# Editing a minibinder against a BLUF domain-containing protein

A lone tryptophan marks the site studied on this target, a BLUF domain-containing protein. It sits in a loop, and the site also takes in a helix, a tyrosine-bearing strand and two adjacent arginines. All structures and outcomes here were computed, and none was measured in a lab.

Target sequence: MIYQLLYTSRSLFPRRHPSDVDIMTKALDRNLILGVTGCLLREEGGFCQVLEGARSTVRGLFEEIRQDSRHFSVVERVNRHVTERMFPRWSMAYGTLSMEDRAYLARLYAGEGRNLSVAFARVQRIAGAA

Starting binder: GVRELLRELRGIFGSENAVWDFLIAYVMNYLFARGKADRLRSLGEAADLEDLKRKIAEELRRMTPEDIERIKEAAVRKAASQ

Co-folded model of the target and the binder:
């Protein structure tokens, strides 16, 4: 059983600020050692991240992330358990969610439409397609 | 050279911002995959975006021709998925 968590946040810094790289540096050994995979999508005004791994590990890591001063308005959006990982490793990508994608995810987050796989698949596509 | 790569990427993405979005992410993931924590840290210590661009360019100069071709291939895939 693999626990998946998707959260969003807002950045205190503009896109392409060197703090984006600092996030990757701090994640390098931490996520590998913890067995956490997923991706961090850097949007224009914030972040959208998927974390996957053991539930207790992902929950603990999310609490540490909530304390990170590089962002605010951290909101857990969806979570689920799956039988296999969607991401081979943890990575970071820049991306811009289309207005359609944002609207769709906002409805999903508000409880409209119930296919959680779509939220994770959209993030996977943007990060994994390169 | 790096100037030629930047010109080619500008042709693929159509804007300087999109080129640097791609290159910053690509080089970060490249160093991450190779366990180059010290070099990643050096990138994160950049004073501003222009300093970060200079550091990214230095990393690109260290890459093999094969790595540079992989960057171009990845750029085409990224642009097609936009």
């Amino acid at each position: 059983m693999i626990y998946q968590l998707l959260y969003t946040s807002r950045s205190l810094f503009p896109r392409r600020h060197p703090s984006d790289v600092d996030i990757m540096t701090k994640a390098l050994d931490r996520n590998l050692i913890l067995g956490v995979t997923g991706c961090l999508l850097r949007e224009e005004g914030g972040f959208c991240q998927v974390l996957e791994g053991a539930r207790s590990t992902v929950r603990g890591l999310f609490e540490e992330i909530r304390q990170d001063s590089r962002h605010f308005s951290v909101v857990e959006r969806v979570n689920r358990h799956v039988t296999e990982r969607m991401f081979p490793r943890w990575s970071m990508a820049y991306g811009t969610l289309s207005m359609e994608d944002r609207a769709y995810l906002a409805r999903l987050y508000a409880g409209e439409g119930r296919n959680l796989s779509v939220a994770f698949a959209r993030v996977q596509r943007i990060a994994g397609a390169a | 050279g790096v100037r030629e790569l930047l010109r080619e990427l500008r042709g693929i993405f159509g804007s300087e911002n999109a080129v640097w979005d791609f290159l910053i992410a690509y080089v970060m993931n490249y160093l991450f995959a190779r366990g180059k924590a010290d070099r990643l840290r050096s990138l994160g210590e950049a004073a501003d975006l222009e300093d970060l661009k200079r550091k990214i360019a230095e990393e690109l100069r260290r890459m093999t021709p094969e790595d540079i071709e992989r960057i171009k291939e990845a750029a085409v895939r990224k642009a097609a998925s936009q």

Each design was one edit of the reference, meaning the best design so far, which at first was the starting 82-residue minibinder.

## L40F

Leu40, in binder helix 3, rested against target Thr25. Note on L40F: predicted binding went down. The variant had no reliable placement, perhaps because a rigid ring fitted poorly against the target helix.

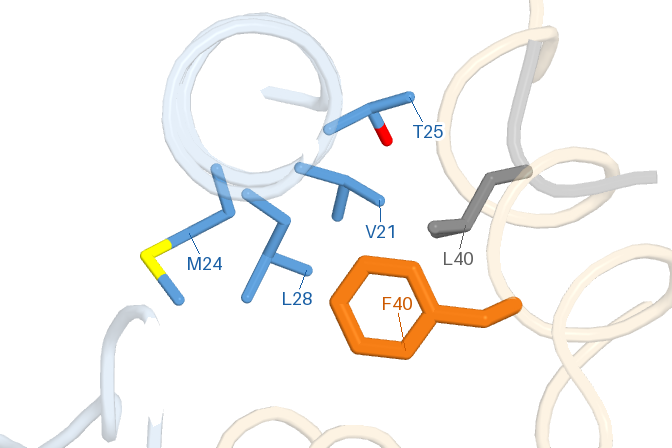
L40F, with the old side chain gray, the new one orange, and target Val21, Met24, Thr25 and Leu28 blue. Throughout, dashed lines are the polar contacts of just the one model drawn; some don't hold up in repeat predictions, and the text doesn't count them.

## R77E

Arg77, in binder helix 5, only grazed target Ala129. Bottom line on R77E: predicted binding was essentially unaffected, and the edit was not kept. Glu77 made no lasting contact, so charge at this fringe position probably mattered little.

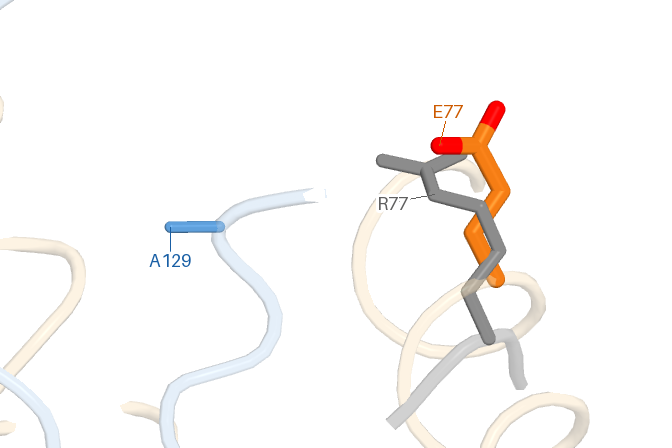
R77E near target Ala129.

## D48L

Asp48, in a binder loop, brushed target Pro18. With D48L, binding was expected to stay about level with the reference, which was retained. Leu48 also just brushed Pro18, apparently burying little. Binder Arg41 gained a salt bridge to target Asp29, without evident benefit.

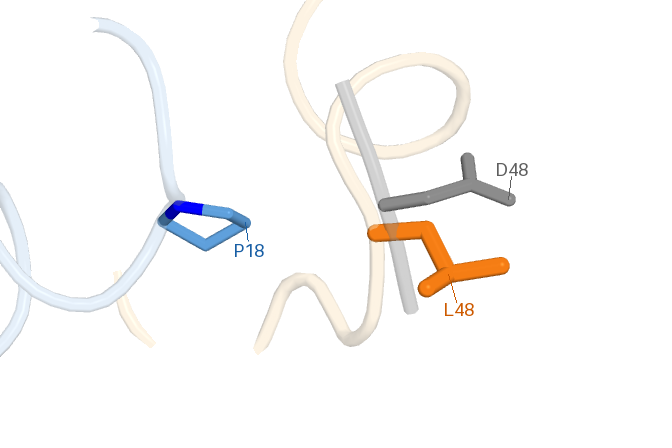
D48L beside target Pro18.

## A46W

Ala46, in the same binder loop, sat against target Pro18. Given A46W, modelled binding dropped sharply. No dependable complex emerged, suggesting that a space suited to a methyl group could not hold an indole.

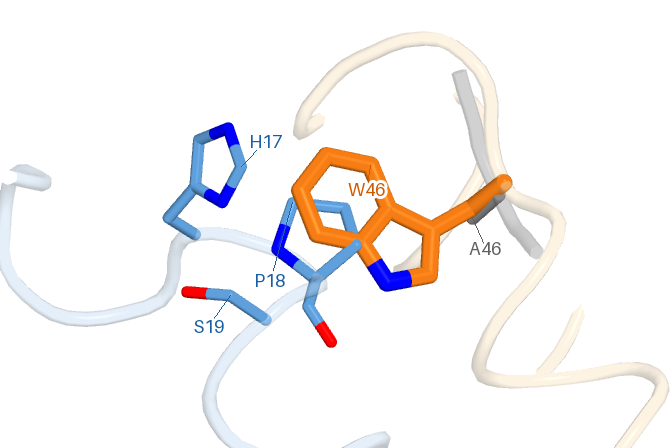
A46W laid onto the reference pose, with target His17, Pro18 and Ser19.

## D21W

Asp21, in binder helix 2, formed salt bridges with target Arg15 and Arg16 and lay against Arg16 and Tyr94. In the computed complex, D21W bound far less favorably than the reference. Its placement was uncertain. Tryptophan can stack on arginine, but that probably could not replace the charge pairing.

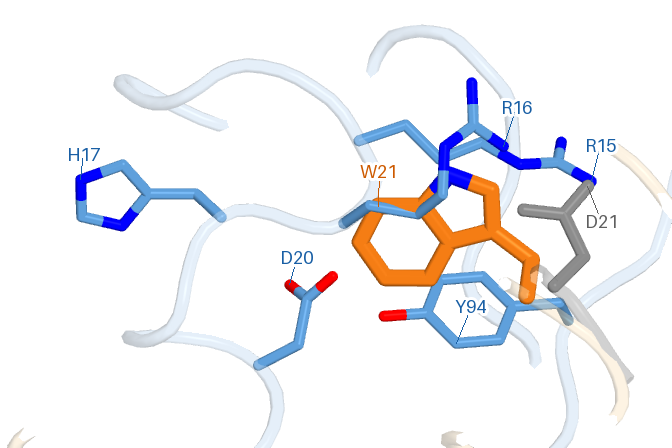
D21W laid onto the reference pose, with target Arg15, Arg16 and Tyr94.

## I24K

Ile24, in binder helix 2, touched target Arg16 and Tyr94. Note on I24K: predicted binding went down. The binder found no clear position. Lysine likely gave up nonpolar packing while bringing positive charge near the arginines.

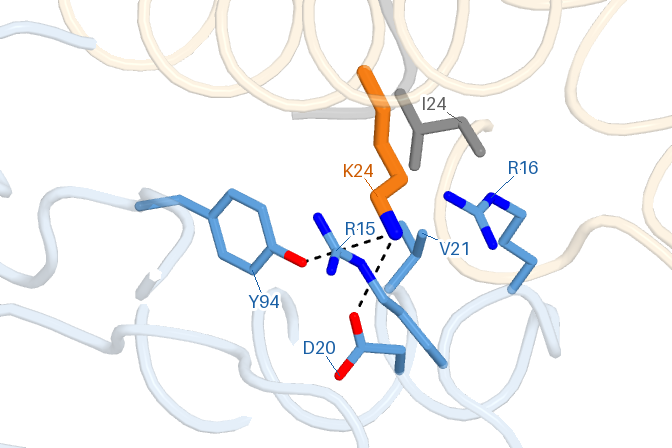
I24K with target Arg15, Arg16, Asp20 and Tyr94.

## N17W

Asn17, early in binder helix 2, leaned on target Arg16. Bottom line on N17W: much poorer predicted binding. No trustworthy arrangement was found, possibly because the large ring crowded the arginine loop.

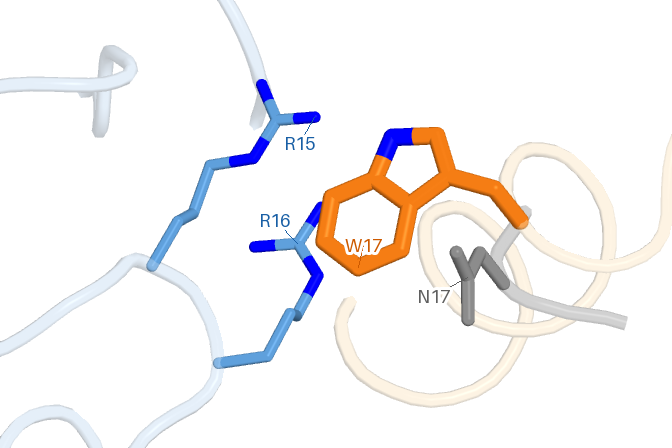
N17W beside target Arg15 and Arg16.

## D21Y

Tyrosine replaced binder Asp21, the partner of target Arg15 and Arg16. Binding was expected to decrease steeply relative to the reference. The complex was poorly defined, and a neutral hydroxyl seemed no substitute for a carboxylate.

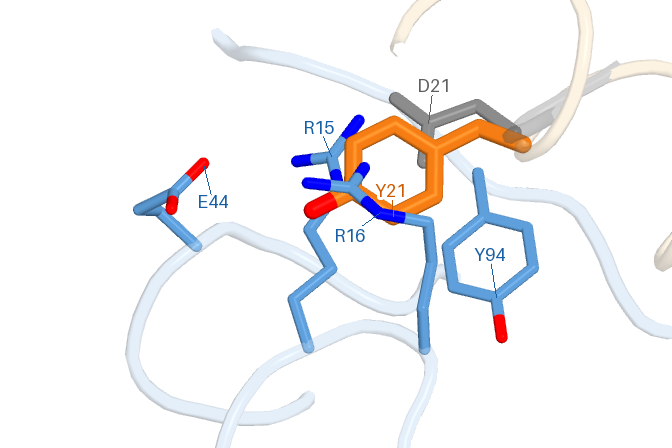
D21Y laid onto the reference pose, with target Arg15, Arg16, Glu44 and Tyr94.

## R61E

Arg61, in binder helix 4, had no persistent contact with the target. Given R61E, modelled binding stayed roughly level, and the reference stood. Glu61 was equally uninvolved, presumably too distant for the charge reversal to matter.

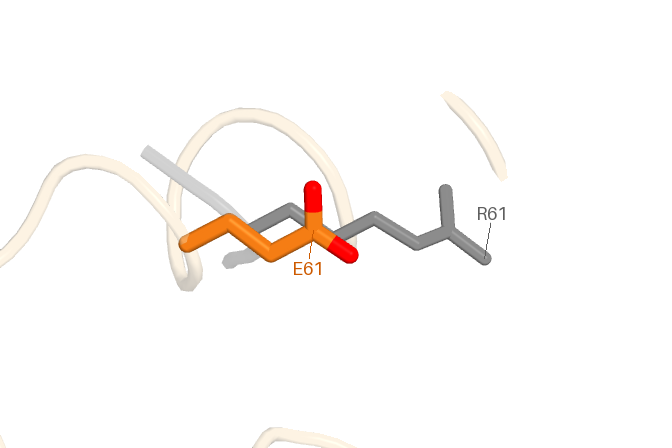
R61E, with no target residue close enough to draw.

## S81N

Ser81, in binder helix 5, lightly touched target Arg125 and Ala129. In the computed complex, S81N bound about as favorably as the reference and was not kept. Asn81 held no regular contact, suggesting that those light touches contributed little.

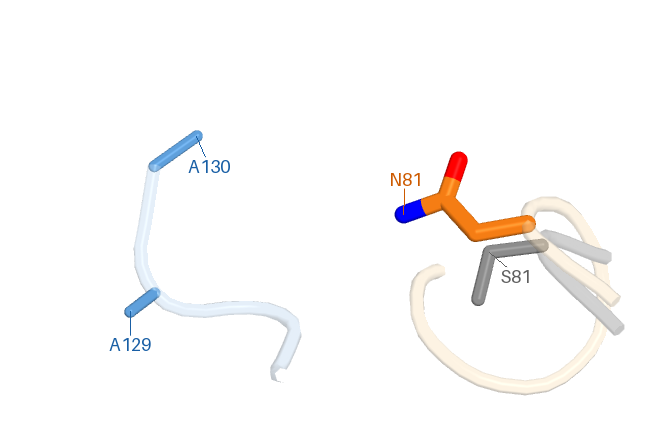
S81N near target Ala129 and Ala130.

## D21M

Methionine took the place of binder Asp21, opposite the target's arginine pair and Tyr94. Note on D21M: predicted binding went far down. No convincing binding mode remained, so flexibility apparently did not make up for the missing charge.

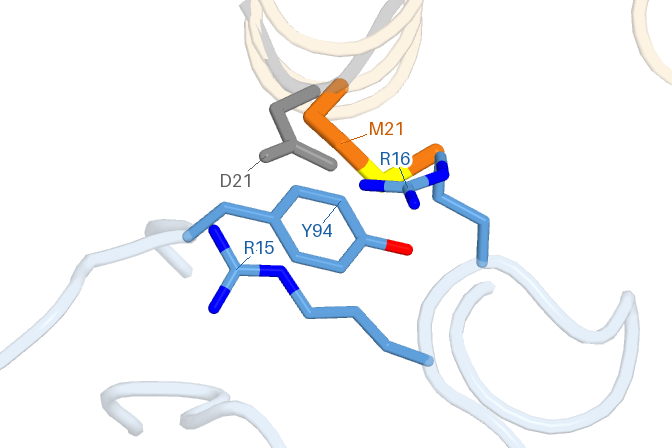
D21M laid onto the reference pose, with target Arg15, Arg16 and Tyr94.

## D21V

Valine, of similar size, replaced the salt-bridging Asp21 of the binder. Bottom line on D21V: much poorer predicted binding. Placement was again unreliable. Because valine is small, this pointed to lost charge more than to crowding.

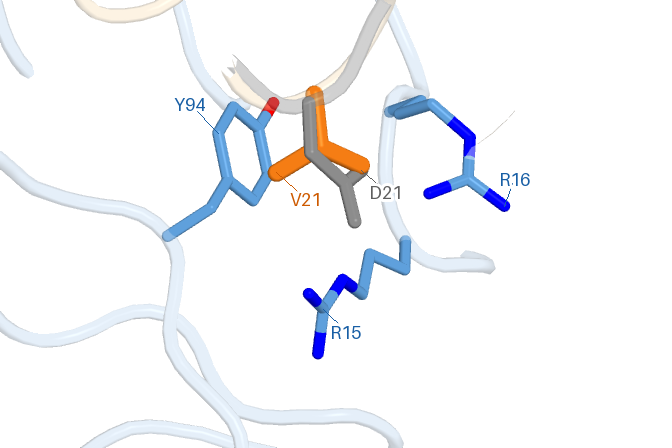
D21V laid onto the reference pose, with target Arg15, Arg16 and Tyr94.

## F32A

Phe32, in binder helix 2, contacted target Met24, Ala27, Leu28 and Trp90. With F32A, binding was expected to increase greatly, and this design replaced the starting binder as the reference.

Ala32 touched only target Leu28, but contacts appeared elsewhere: binder Asn29 with target Tyr94, binder Ala33 with target Trp90, and binder Leu40 with target Val21. The phenyl ring had probably acted as a wedge, and removing it may have let the binder's helices settle closer. A side chain can touch many residues and still hinder the overall fit.

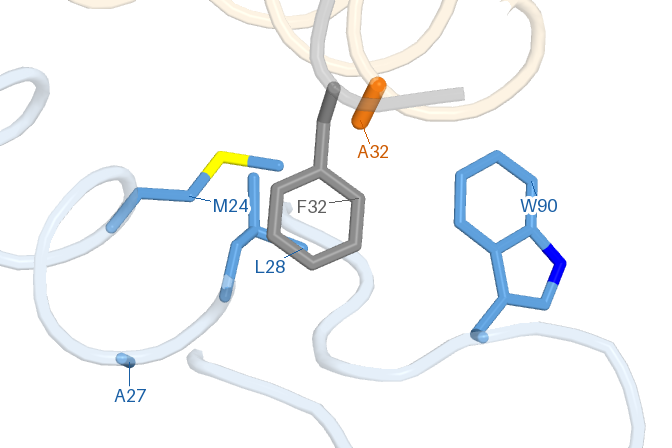
F32A with target Met24, Ala27, Leu28 and Trp90.

## N29T

In the new reference, Asn29 of binder helix 2 lay against target Trp90 and Tyr94 and hydrogen-bonded to the Tyr94 backbone. Given N29T, modelled binding dropped sharply. The variant lacked a credible placement. Threonine's hydroxyl has less reach than the amide and may have missed the strand.

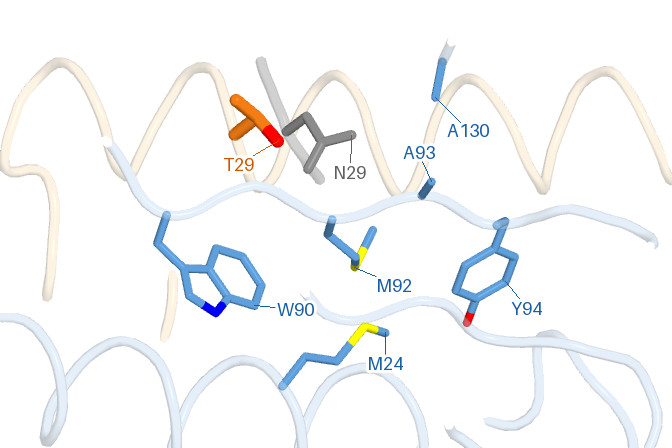
N29T with target Trp90, Met92, Ala93 and Tyr94.

## L49P

Leu49, at the start of binder helix 4, touched target Arg16. In the computed complex, L49P bound more favorably than the reference and was carried forward with F32A. Pro49 rested on target His17 and Pro18 instead. Proline is well tolerated at the start of a helix, and its compact ring may have stiffened this corner while matching the target's surface.

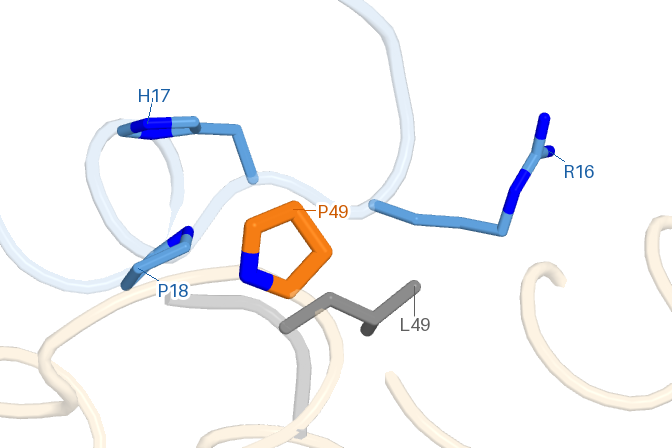
L49P with target Arg16, His17 and Pro18.

## D21Y, second background

Binder Asp21 still paired with target Arg15 and Arg16 in the updated reference. Note on D21Y: predicted binding went far down. No well-defined complex formed, suggesting that better packing elsewhere had not made the salt bridges dispensable.

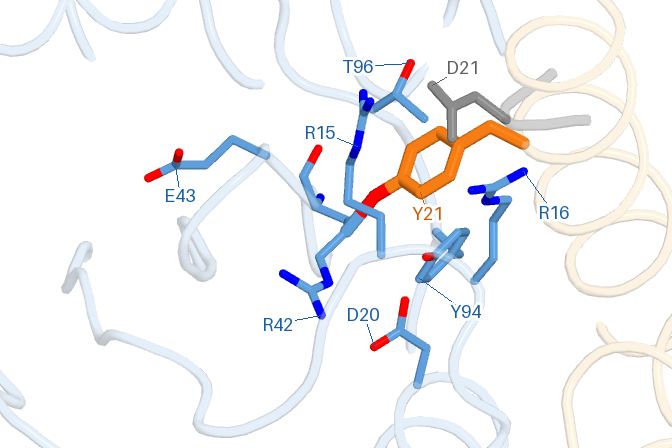
D21Y with target Arg15, Arg16, Asp20 and Tyr94.

## N29Y

Tyrosine replaced binder Asn29, which contacted target Trp90 and Tyr94. Bottom line on N29Y: poorer predicted binding.

Tyr29 kept those contacts and the backbone hydrogen bond, and it added packing with target Ala93 and a bond to the target's Met92 backbone. However, binder Ala33 lost target Trp90, binder Arg41 lost target Thr25, and binder Leu40 shifted from target Val21 to Thr25. The ring's local gains seemed to come at the expense of the wider fit.

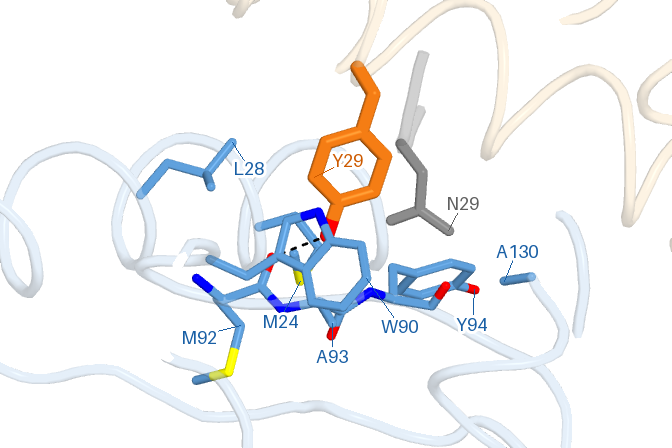
N29Y with target Trp90, Met92, Ala93 and Tyr94.

## L40T

Binder Leu40 sat against target Val21 in the reference. With L40T, binding was expected to decrease greatly. Thr40 merely skimmed target Val21, Thr25 and Leu28, and a new hydrogen bond from binder Lys78 to target Thr96 did not compensate. Threonine was probably too short and polar for this patch.

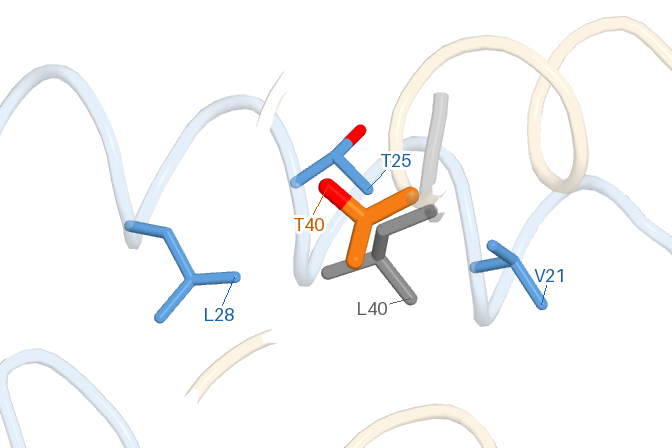
L40T with target Val21, Thr25 and Leu28.

## N17Y

Binder Asn17 still lay against target Arg16. Given N17Y, modelled binding dropped steeply. Tyr17 also touched Arg16, so the contacts did not explain the loss.

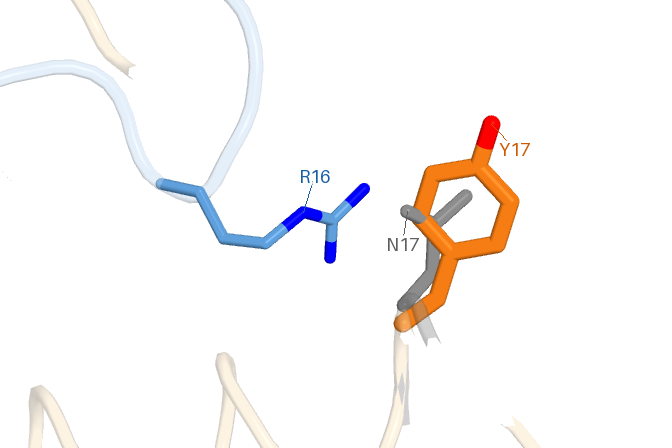
N17Y beside target Arg16.

## The final design and what the target wants

The best design carried F32A and L49P. It was predicted to bind far better than the starting binder, with a confidently modelled interface.

Final binder: GVRELLRELRGIFGSENAVWDFLIAYVMNYLAARGKADRLRSLGEAADPEDLKRKIAEELRRMTPEDIERIKEAAVRKAASQ

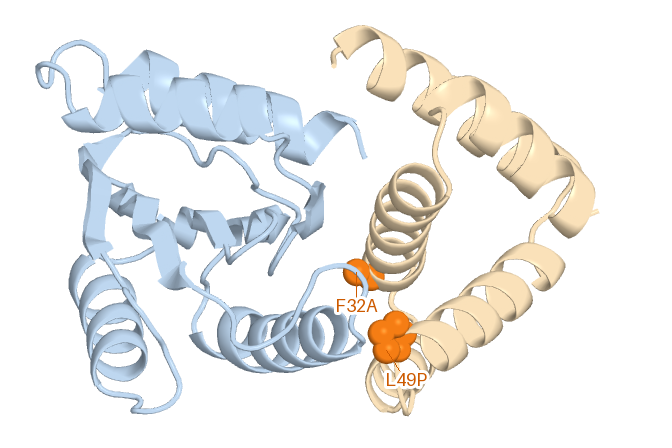
The final complex, with the target pale blue, the binder pale orange, and the F32A and L49P side chains as orange spheres.

The predictions favored two polar anchors on binder helix 2. Asp21 supplied a negative charge for target Arg15 and Arg16, and Asn29 offered a compact amide to the backbone of target Tyr94. Between them, binder Ile24 gave nonpolar packing against target Arg16. Binder Leu40 covered target Val21, where a medium-sized aliphatic chain did best. Binder Met28, Leu43 and Leu52 shared that patch but were never varied.

The predictions also favored compact residues around these anchors: alanine at binder positions 32 and 46, asparagine at 17 and proline at 49. They argued against aromatic rings at 17, 29, 32, 40 and 46, uncharged replacements at 21, lysine at 24, and threonine at 29 or 40. The edits tried at binder positions 48, 61, 77 and 81 made little predicted difference.